Interviewer: Let's start with the two chains. The target is an HMA domain-containing protein from Bacteria, a fold best known for binding metal ions, and the binder is a nanobody.
Target sequence: MQKNIYNLNNLTCEACIKLSKIKLSKIPGVHKVEIDSDGKTEVYAERIVPKEEVQEALSDTDYQVK
Starting nanobody: QVQLVESGGRLVQTGGSLRLSCAASGDGFSRYYMGWFRQAPGKEREFVAAISRRGDTTYYADSVAGRFTISRDNAKNTVALQMNSLKPEDTAIYYCAAMRLGPSGDGDAYWGQGTQVTVSS

Co-folded model of the target and the binder:
Amino acid sequence: MQKNIYNLNNLTCEACIKLSKIKLSKIPGVHKVEIDSDGKTEVYAERIVPKEEVQEALSDTDYQVK
Amino acid sequence: QVQLVESGGRLVQTGGSLRLSCAASGDGFSRYYMGWFRQAPGKEREFVAAISRRGDTTYYADSVAGRFTISRDNAKNTVALQMNSLKPEDTAIYYCAAMRLGPSGDGDAYWGQGTQVTVSS
């Protein structure tokens, strides 16, 4: 299980966090997503998930993956 | 900004169906992801379903997948939740939410006041 860490700036809305977790969970190989109150995002997957795939999963949002 | 009013909640029997509606007023309905959340007594508010801005992508909690269908009508500024095969554990206050999904100064979700759904055994 690979732990991948990213940051989503200004992700503080409870509903937005919950929906973002679900969107990221649909990335192939992802088993678990955790997002803290500062926007730190931990993606647990069977593989390394490139930042670009995380950004693509959120491409219909205004979030920027760092 | 947007104001949301839910309707359609009532008492139904186990196995029954119910359709909730959420009417939005204000600016920019089509720029929001729309969702339904629910809160049972003594529990935290939980995610139920969401639909993308254009309505082309839907998301469901595992507990409701296959039984509930979310839809939206951007011409009428409405969101609906069709609930089939209802169970007592679906009993909750259901809230409509509008989410921008982005870093903004007013990036919090907008919530309705809720509509009560009660499923009797």
Residues are numbered straight along each chain. How does the starting design sit?

Designer: It lies along a target helix running from E14 to K26 and reaches the loops on either side, N9 to C13 and D60 to Q64. The binder's F37, F47, A50, M99, L101 and W111 cover the helix's greasy side, around the target's A15, C16, L19 and I22. Y33 and R53 reach D60, Y59 reaches K23, and P103 sits by N10, D62 and Y63. All of this is computed, structures and outcomes alike: a model scores each interface, and nobody has measured binding.

Interviewer: The first step is P103→F, in CDR3. The proline rests against the target's N10, D62 and Y63. Would the P103→F variant bind weaker than the baseline, or stronger?

Designer: Stronger, most likely, by the model's estimate, so it becomes the baseline. Oddly, F103 only grazes N10 and D62, while the backbone of neighbouring G102 gains a hydrogen bond to N10. The contacts don't fully explain the gain.

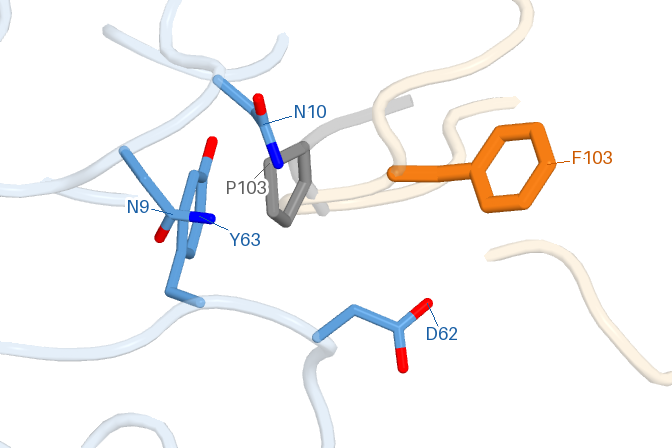
Close-up of P103→F, with the old side chain gray, the new one orange and the target's N9, N10, D62 and Y63 blue. Here and below, any dashes link polar atoms that lie close in one sampled model; only those that persist from model to model count as bonds in the text.

Interviewer: Next door, G102→S. That glycine offers only its backbone hydrogen bond to the target's N10. After the swap, does the binder bind more or less avidly?

Designer: Less avidly, it seems from the prediction, so the baseline stays. S102 now hydrogen-bonds to D62 and F103 leans on D62 too, but the backbone bonds from G102 to N10 and from G107 to T12 are gone. My inference is that the new polar contact doesn't repay those losses.

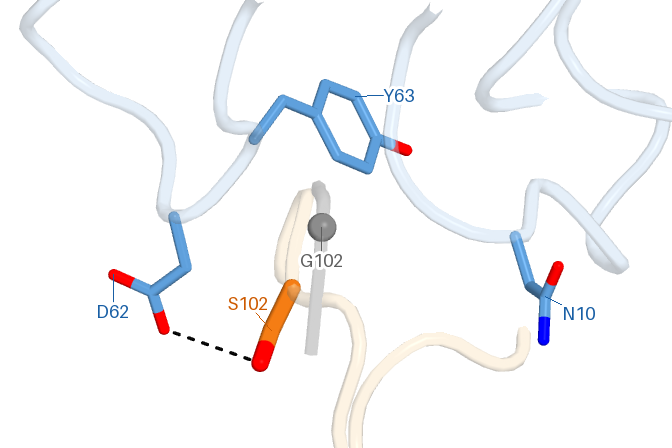
Close-up of G102→S, with the target's N10, D62 and Y63.

Interviewer: Now CDR2, with R53→I. The arginine pairs its charge with the target's D60 and hydrogen-bonds to that residue's backbone. Does the variant still hold on as well as before?

Designer: Yes, just as well, according to the model; the baseline is unchanged. I53 merely brushes D60, and G107 loses its bond to T12. Presumably that salt bridge adds little overall, perhaps because it sits among loops open to water.

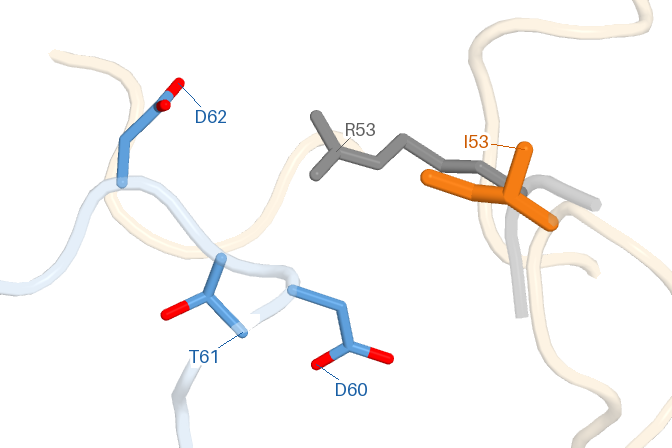
Close-up of R53→I, with the target's D60, T61 and D62.

Interviewer: Also in CDR2, Y59→N. The tyrosine lies over the target's L19, I22 and K23 and hydrogen-bonds to K23. Would you expect the swap to help?

Designer: Yes, it should help, on the computed ranking, and it becomes the baseline. N59 itself keeps only L19. Around it, the binder's Y33 moves against K23 and R53 pairs with D62, though R45 and G107 each lose a backbone bond. Those neighbours may compensate, but the contacts don't settle why the design improves.

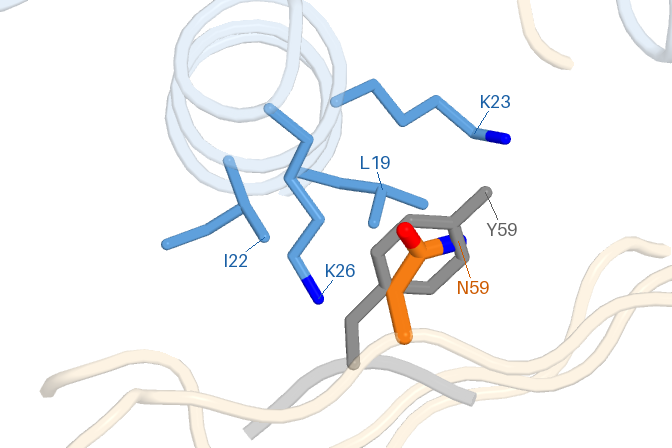
Close-up of Y59→N, with the target's L19, I22, K23 and K26.

Interviewer: Staying in CDR2, T57→Y. The threonine just grazes the target's K23 and D60. Would this variant be weaker than the baseline, or stronger?

Designer: Probably neither; the prediction is roughly equal, and the baseline stays. Y57 settles against D60, and N59 picks up contact and a hydrogen bond with K23. More contact, then, without a better ranking, so I infer this edge matters little.

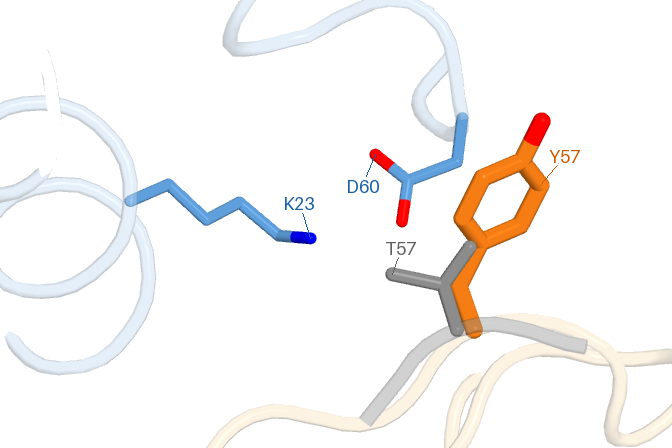
Close-up of T57→Y, with the target's K23 and D60.

Interviewer: In CDR1, Y33→F. The swap removes just a hydroxyl. Y33 touches the target's L19, K23 and D60, with hydrogen bonds to the last two. More avid, or less?

Designer: More avid, it seems from the model, and the swap is carried forward. F33 rests on D60 and T61. N59 takes up a hydrogen bond to K23, while D106 reaches N10 and the backbone of T12. The likely lesson is that the aromatic ring matters here and the hydroxyl is dispensable.

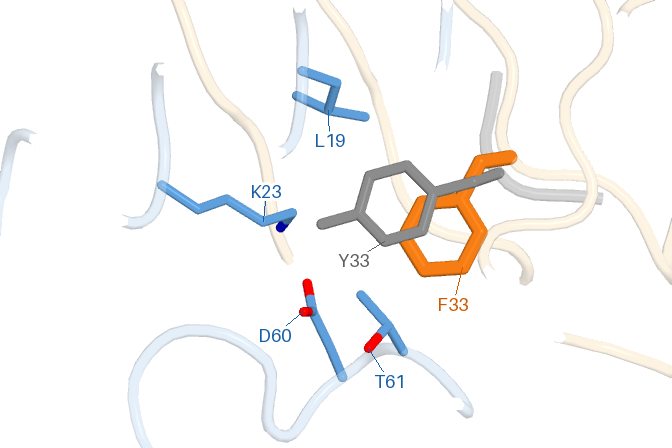
Close-up of Y33→F, with the target's L19, K23, D60 and T61.

Interviewer: Back in CDR3, L101→Y. The leucine nestles among the target's C16, L19, T61 and Y63, and its backbone bonds with D62's. Does the variant still hold on as well?

Designer: No, it is predicted to hold on far less well, and the baseline stays. The model can't settle on a reliable placement, so there are no new contacts to read. A bulkier side chain with a polar hydroxyl probably doesn't suit this greasy spot.

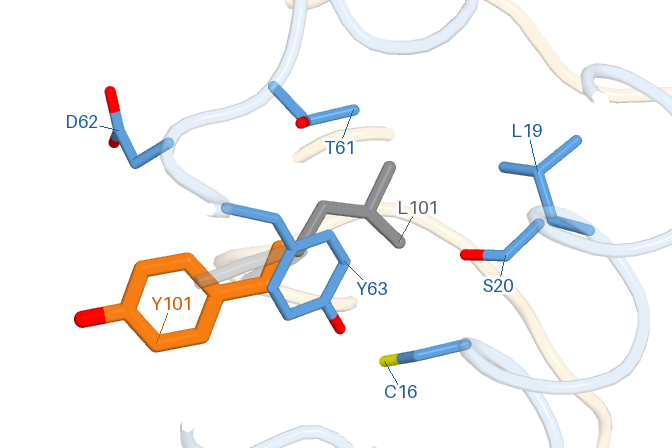
Close-up of L101→Y, laid onto the earlier design's pose, with the target's C16, L19, S20, T61, D62 and Y63.

Interviewer: A50→V, in CDR2, adds a little bulk where the alanine meets the target's L19. Should it help engagement?

Designer: No, it should hinder engagement badly, on this prediction. The baseline stays. Again the modelled complex has no trustworthy arrangement. I'd infer that space is tight where A50 meets the helix.

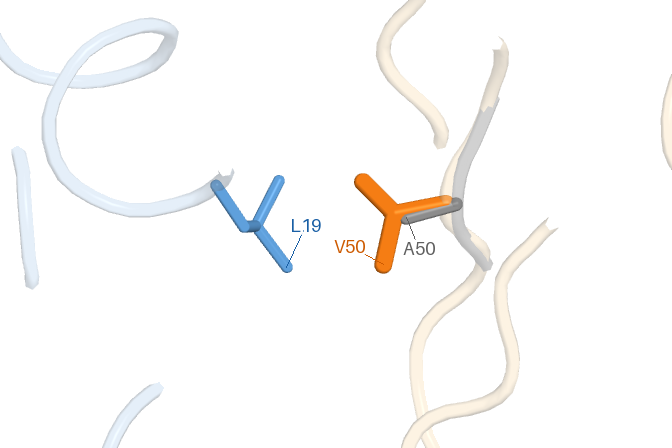
Close-up of A50→V, laid onto the earlier design's pose, with the target's L19.

Interviewer: Then D106→W, in CDR3. The aspartate touches the target's N10, C13 and Y63, hydrogen-bonding to Y63 and to the backbones of T12 and C13. Weaker than the baseline, or stronger?

Designer: Much weaker, most likely, in the model's view, and it isn't kept. No dependable pose emerges. Tryptophan is far larger and lacks the acid group behind those hydrogen bonds, which is reason enough to suspect it.

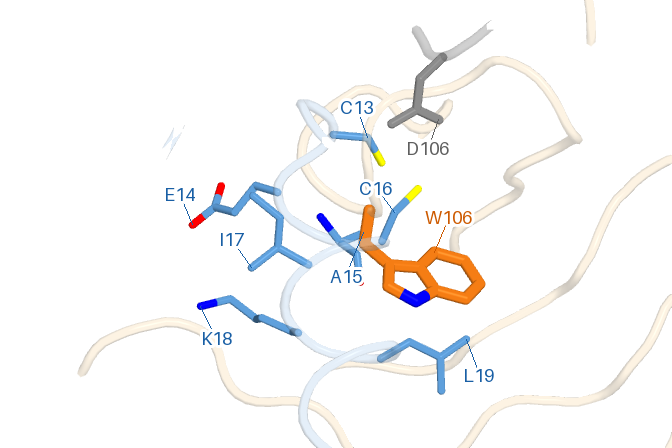
Close-up of D106→W, laid onto the earlier design's pose, with the target's C13, E14, A15, C16, I17, K18 and L19.

Interviewer: A double swap, N59→Y/F103→N. N59 sits on the target's L19 and bonds to K23, while F103 only skims D62. Does the binder bind more or less avidly?

Designer: Far less avidly, it seems from the prediction; the baseline stands. Y59 actually gains contacts, with I22 and K23 and a hydrogen bond to D60. N103 still skims D62, and D106 loses N10, T12 and Y63. Losing the aromatic at 103 may hurt, but the two swaps can't be separated.

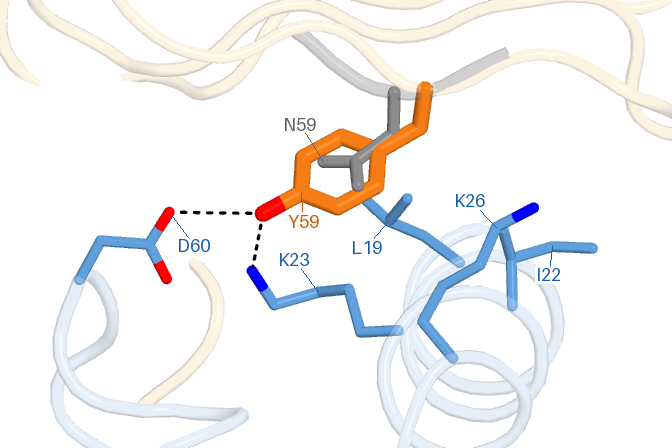
Close-up of N59→Y from the double swap, with the target's L19, I22, K23, K26 and D60.

Interviewer: Position 101 again, now L101→A. This trims the leucine that fills in around the target's C16, L19, T61 and Y63. Does it hold on as well?

Designer: Yes, just as well, the model suggests, so the baseline doesn't change. A101 keeps T61 and the backbone bond with D62, and F33 moves onto L19. A smaller side chain seems tolerable, perhaps because it is still nonpolar.

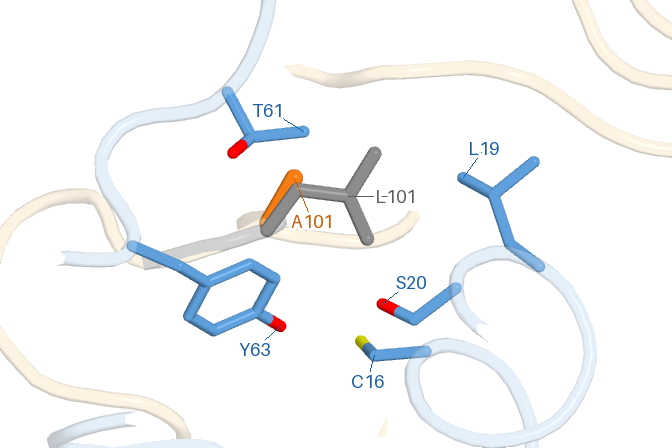
Close-up of L101→A, with the target's C16, L19, S20, T61 and Y63.

Interviewer: And L101→N, close to leucine in size but polar, facing those same target residues? Would you expect it to help?

Designer: No, it should hinder engagement severely, by the model's reckoning. The baseline stays, and the pose is unreliable. Set beside the alanine, this suggests that polarity is the problem here.

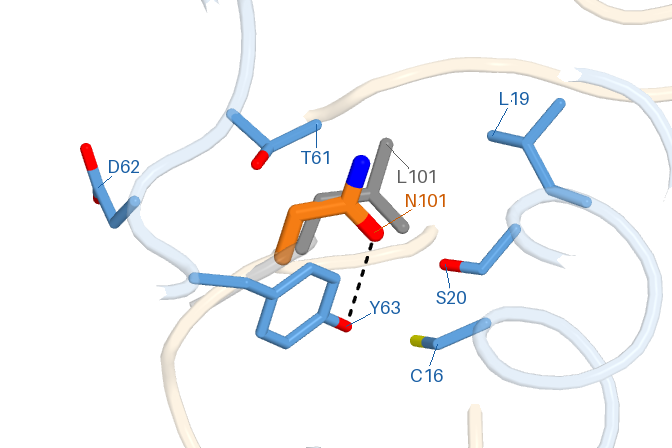
Close-up of L101→N, with the target's C16, L19, S20, T61, D62 and Y63.

Interviewer: Another pair, L101→H/F103→I. L101 has the contacts we've described, and F103 barely meets the target's D62. Weaker, or stronger?

Designer: Much weaker, most likely, as predicted, and neither swap is kept. H101 touches plenty: C16, L19, S20, K23, T61 and Y63, with a hydrogen bond to Y63. I103 still barely meets D62, and D106 leaves N10. A polar ring at 101 and a lost aromatic at 103 are both suspects, and nothing here separates them.

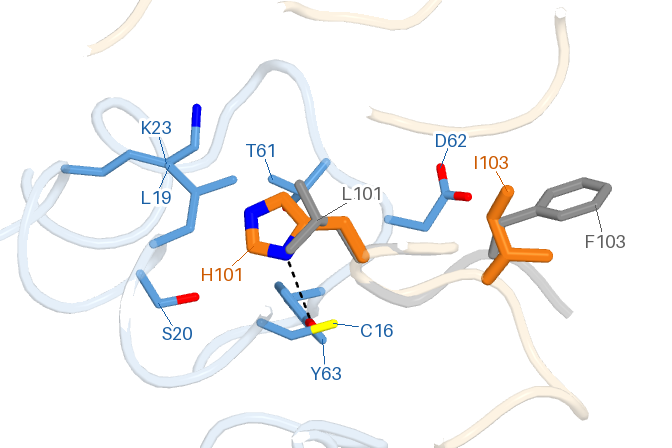
Close-up of L101→H/F103→I, with the target's C16, L19, S20, K23, T61, D62 and Y63.

Interviewer: Now F103→Y/A109→D. F103 is still only skimming the target's D62, and A109 lightly meets C13 and A15. More avid, or less?

Designer: More avid, it seems from the computed ranking, and the pair becomes the baseline. Y103 now rests on D62. D109 hydrogen-bonds to the backbones of E14 and A15, despite the like charge of E14 nearby. The binder's R45 forms a salt bridge with E14, which may ease that repulsion. D106 loses N10 and T12, and the credit can't be divided between the two swaps.

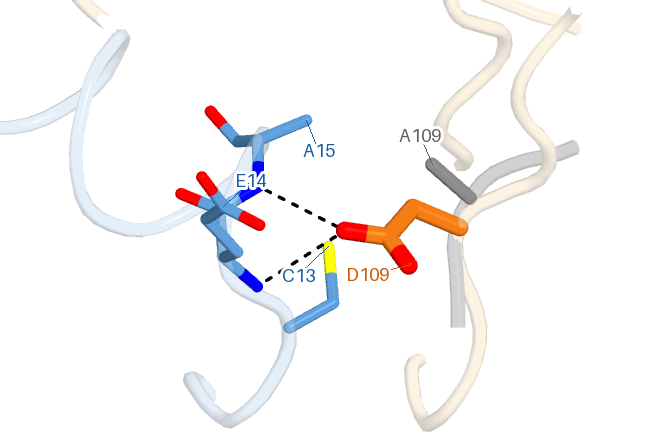
Close-up of A109→D from the double swap, with the target's C13, E14 and A15.

Interviewer: G102→S returns, this time beside Y103. The glycine is just brushing the target's D62 and Y63. Does the variant hold on as well as before?

Designer: Yes, and even better, in the model's estimate; it becomes the baseline. The backbones of S102, S104 and G105 all hydrogen-bond to N10, and Y103 shifts from D62 to Q64. The same swap ranked worse earlier, so its value seems to depend on its surroundings, and those backbone bonds are the likeliest difference.

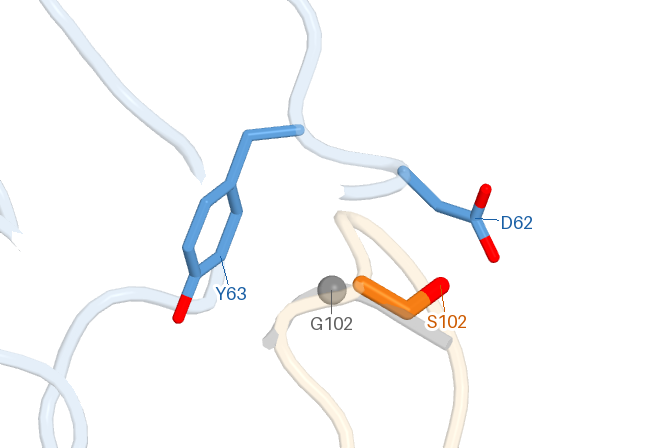
Close-up of G102→S beside Y103, with the target's D62 and Y63.

Interviewer: N59→T, in CDR2. The asparagine touches the target's L19 and K23 and hydrogen-bonds to K23. Would you expect the swap to help?

Designer: No, it should hinder engagement strongly, the prediction says, so the baseline stays. The model finds no convincing pose. Threonine is small and polar too, so those traits alone don't suffice; losing the asparagine's amide is a plausible cause.

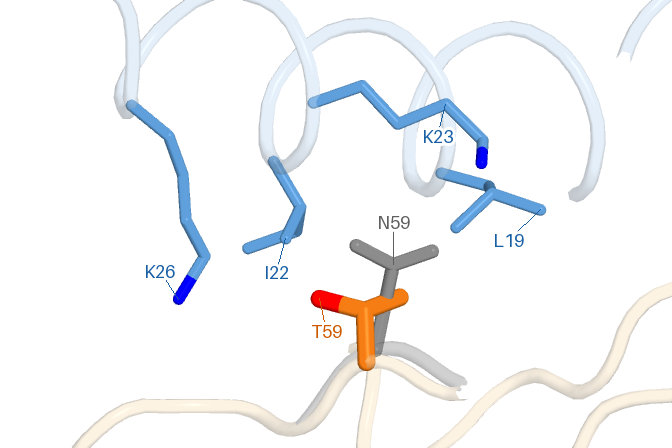
Close-up of N59→T, laid onto the earlier design's pose, with the target's L19, I22, K23 and K26.

Interviewer: F33→A, in CDR1, takes the ring off the target's D60 and T61. Weaker than the baseline, or stronger?

Designer: Much weaker, most likely, on the model's ranking. The baseline stays, and the placement is too uncertain to interpret. It fits the idea that this position needs an aromatic ring.

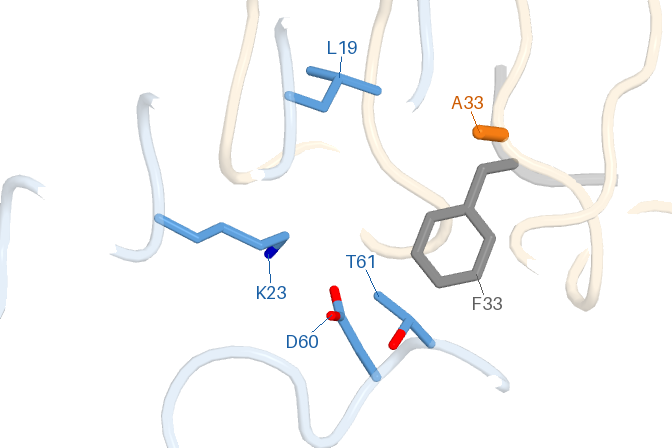
Close-up of F33→A, with the target's L19, K23, D60 and T61.

Interviewer: Y103→P puts the original proline back, in place of a tyrosine resting on the target's Q64. More avid, or less?

Designer: Less avid, it seems from the prediction, so Y103 stays in the baseline. P103 touches D62 and Y63 and its backbone bonds to N10, but S102 and S104 lose their own backbone bonds to N10. Proline also lacks the aromatic ring that position 103 seems to favor.

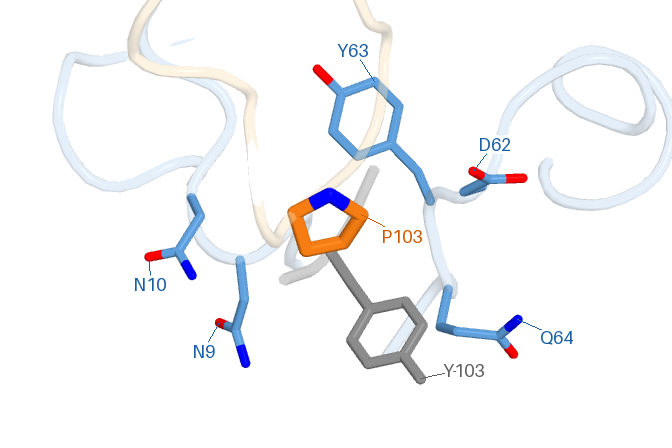
Close-up of Y103→P, with the target's N9, N10, D62, Y63 and Q64.

Interviewer: And F33→R, a long, positively charged side chain where the phenylalanine meets the target's D60 and T61. Does it still hold on as well?

Designer: No, it is predicted to hold on far less well, and the baseline stays. R33 only grazes D60 and T61, R53 loses its salt bridge with D62, and S102 loses its bond to N10. A positive charge near acidic D60 evidently doesn't stand in for the ring.

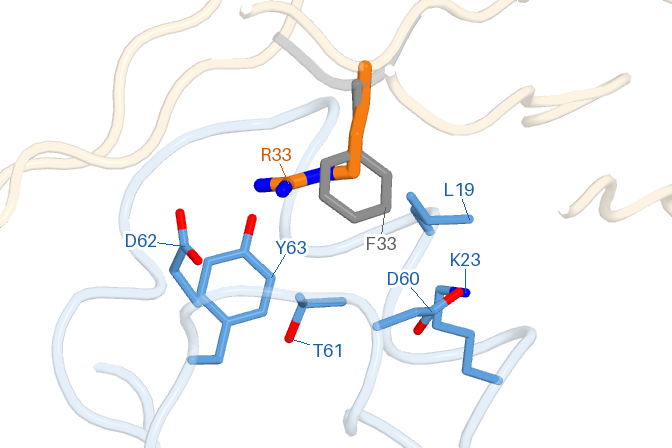
Close-up of F33→R, with the target's L19, K23, D60, T61, D62 and Y63.

Interviewer: So which design finishes on top?

Designer: The one that took G102→S beside Y103. It carries Y33→F, Y59→N, G102→S, P103→Y and A109→D, and it is predicted to bind far better than the start.
Final nanobody: QVQLVESGGRLVQTGGSLRLSCAASGDGFSRYFMGWFRQAPGKEREFVAAISRRGDTTNYADSVAGRFTISRDNAKNTVALQMNSLKPEDTAIYYCAAMRLSYSGDGDDYWGQGTQVTVSS

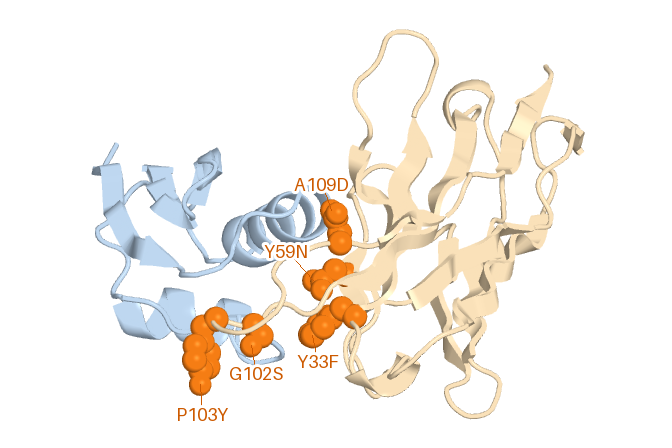
The whole final complex, with the target pale blue, the binder pale orange and the side chains that differ from the start shown as orange spheres.

Interviewer: What does this target want from a binder?

Designer: The predictions favor a greasy core against the helix. Position 101 wants a nonpolar side chain no larger than leucine: alanine does as well, while tyrosine and asparagine fail, as does histidine, though that came with a second swap. Position 50 should stay small. Position 33 wants an aromatic ring, ideally without the hydroxyl, and neither alanine nor arginine replaces it.

At 59, asparagine by K23 is favored over threonine, and over the original tyrosine. At 103, aromatics do best, though some of that evidence comes from paired swaps. Keep the aspartate at 106, at least over tryptophan. Aspartate at 109 looks promising beside R45, but it was never tested apart from Y103. Serine at 102 pays off only in the right setting, when backbone bonds to N10 form.

Positions 53 and 57 look forgiving. F37, F47, M99 and W111 cover the helix throughout but were never varied, so their importance is only inferred. Above all, avoid polar groups at 101, extra bulk at 50 and the loss of the ring at 33, and don't count contacts as proof: several variants gain them and still rank worse.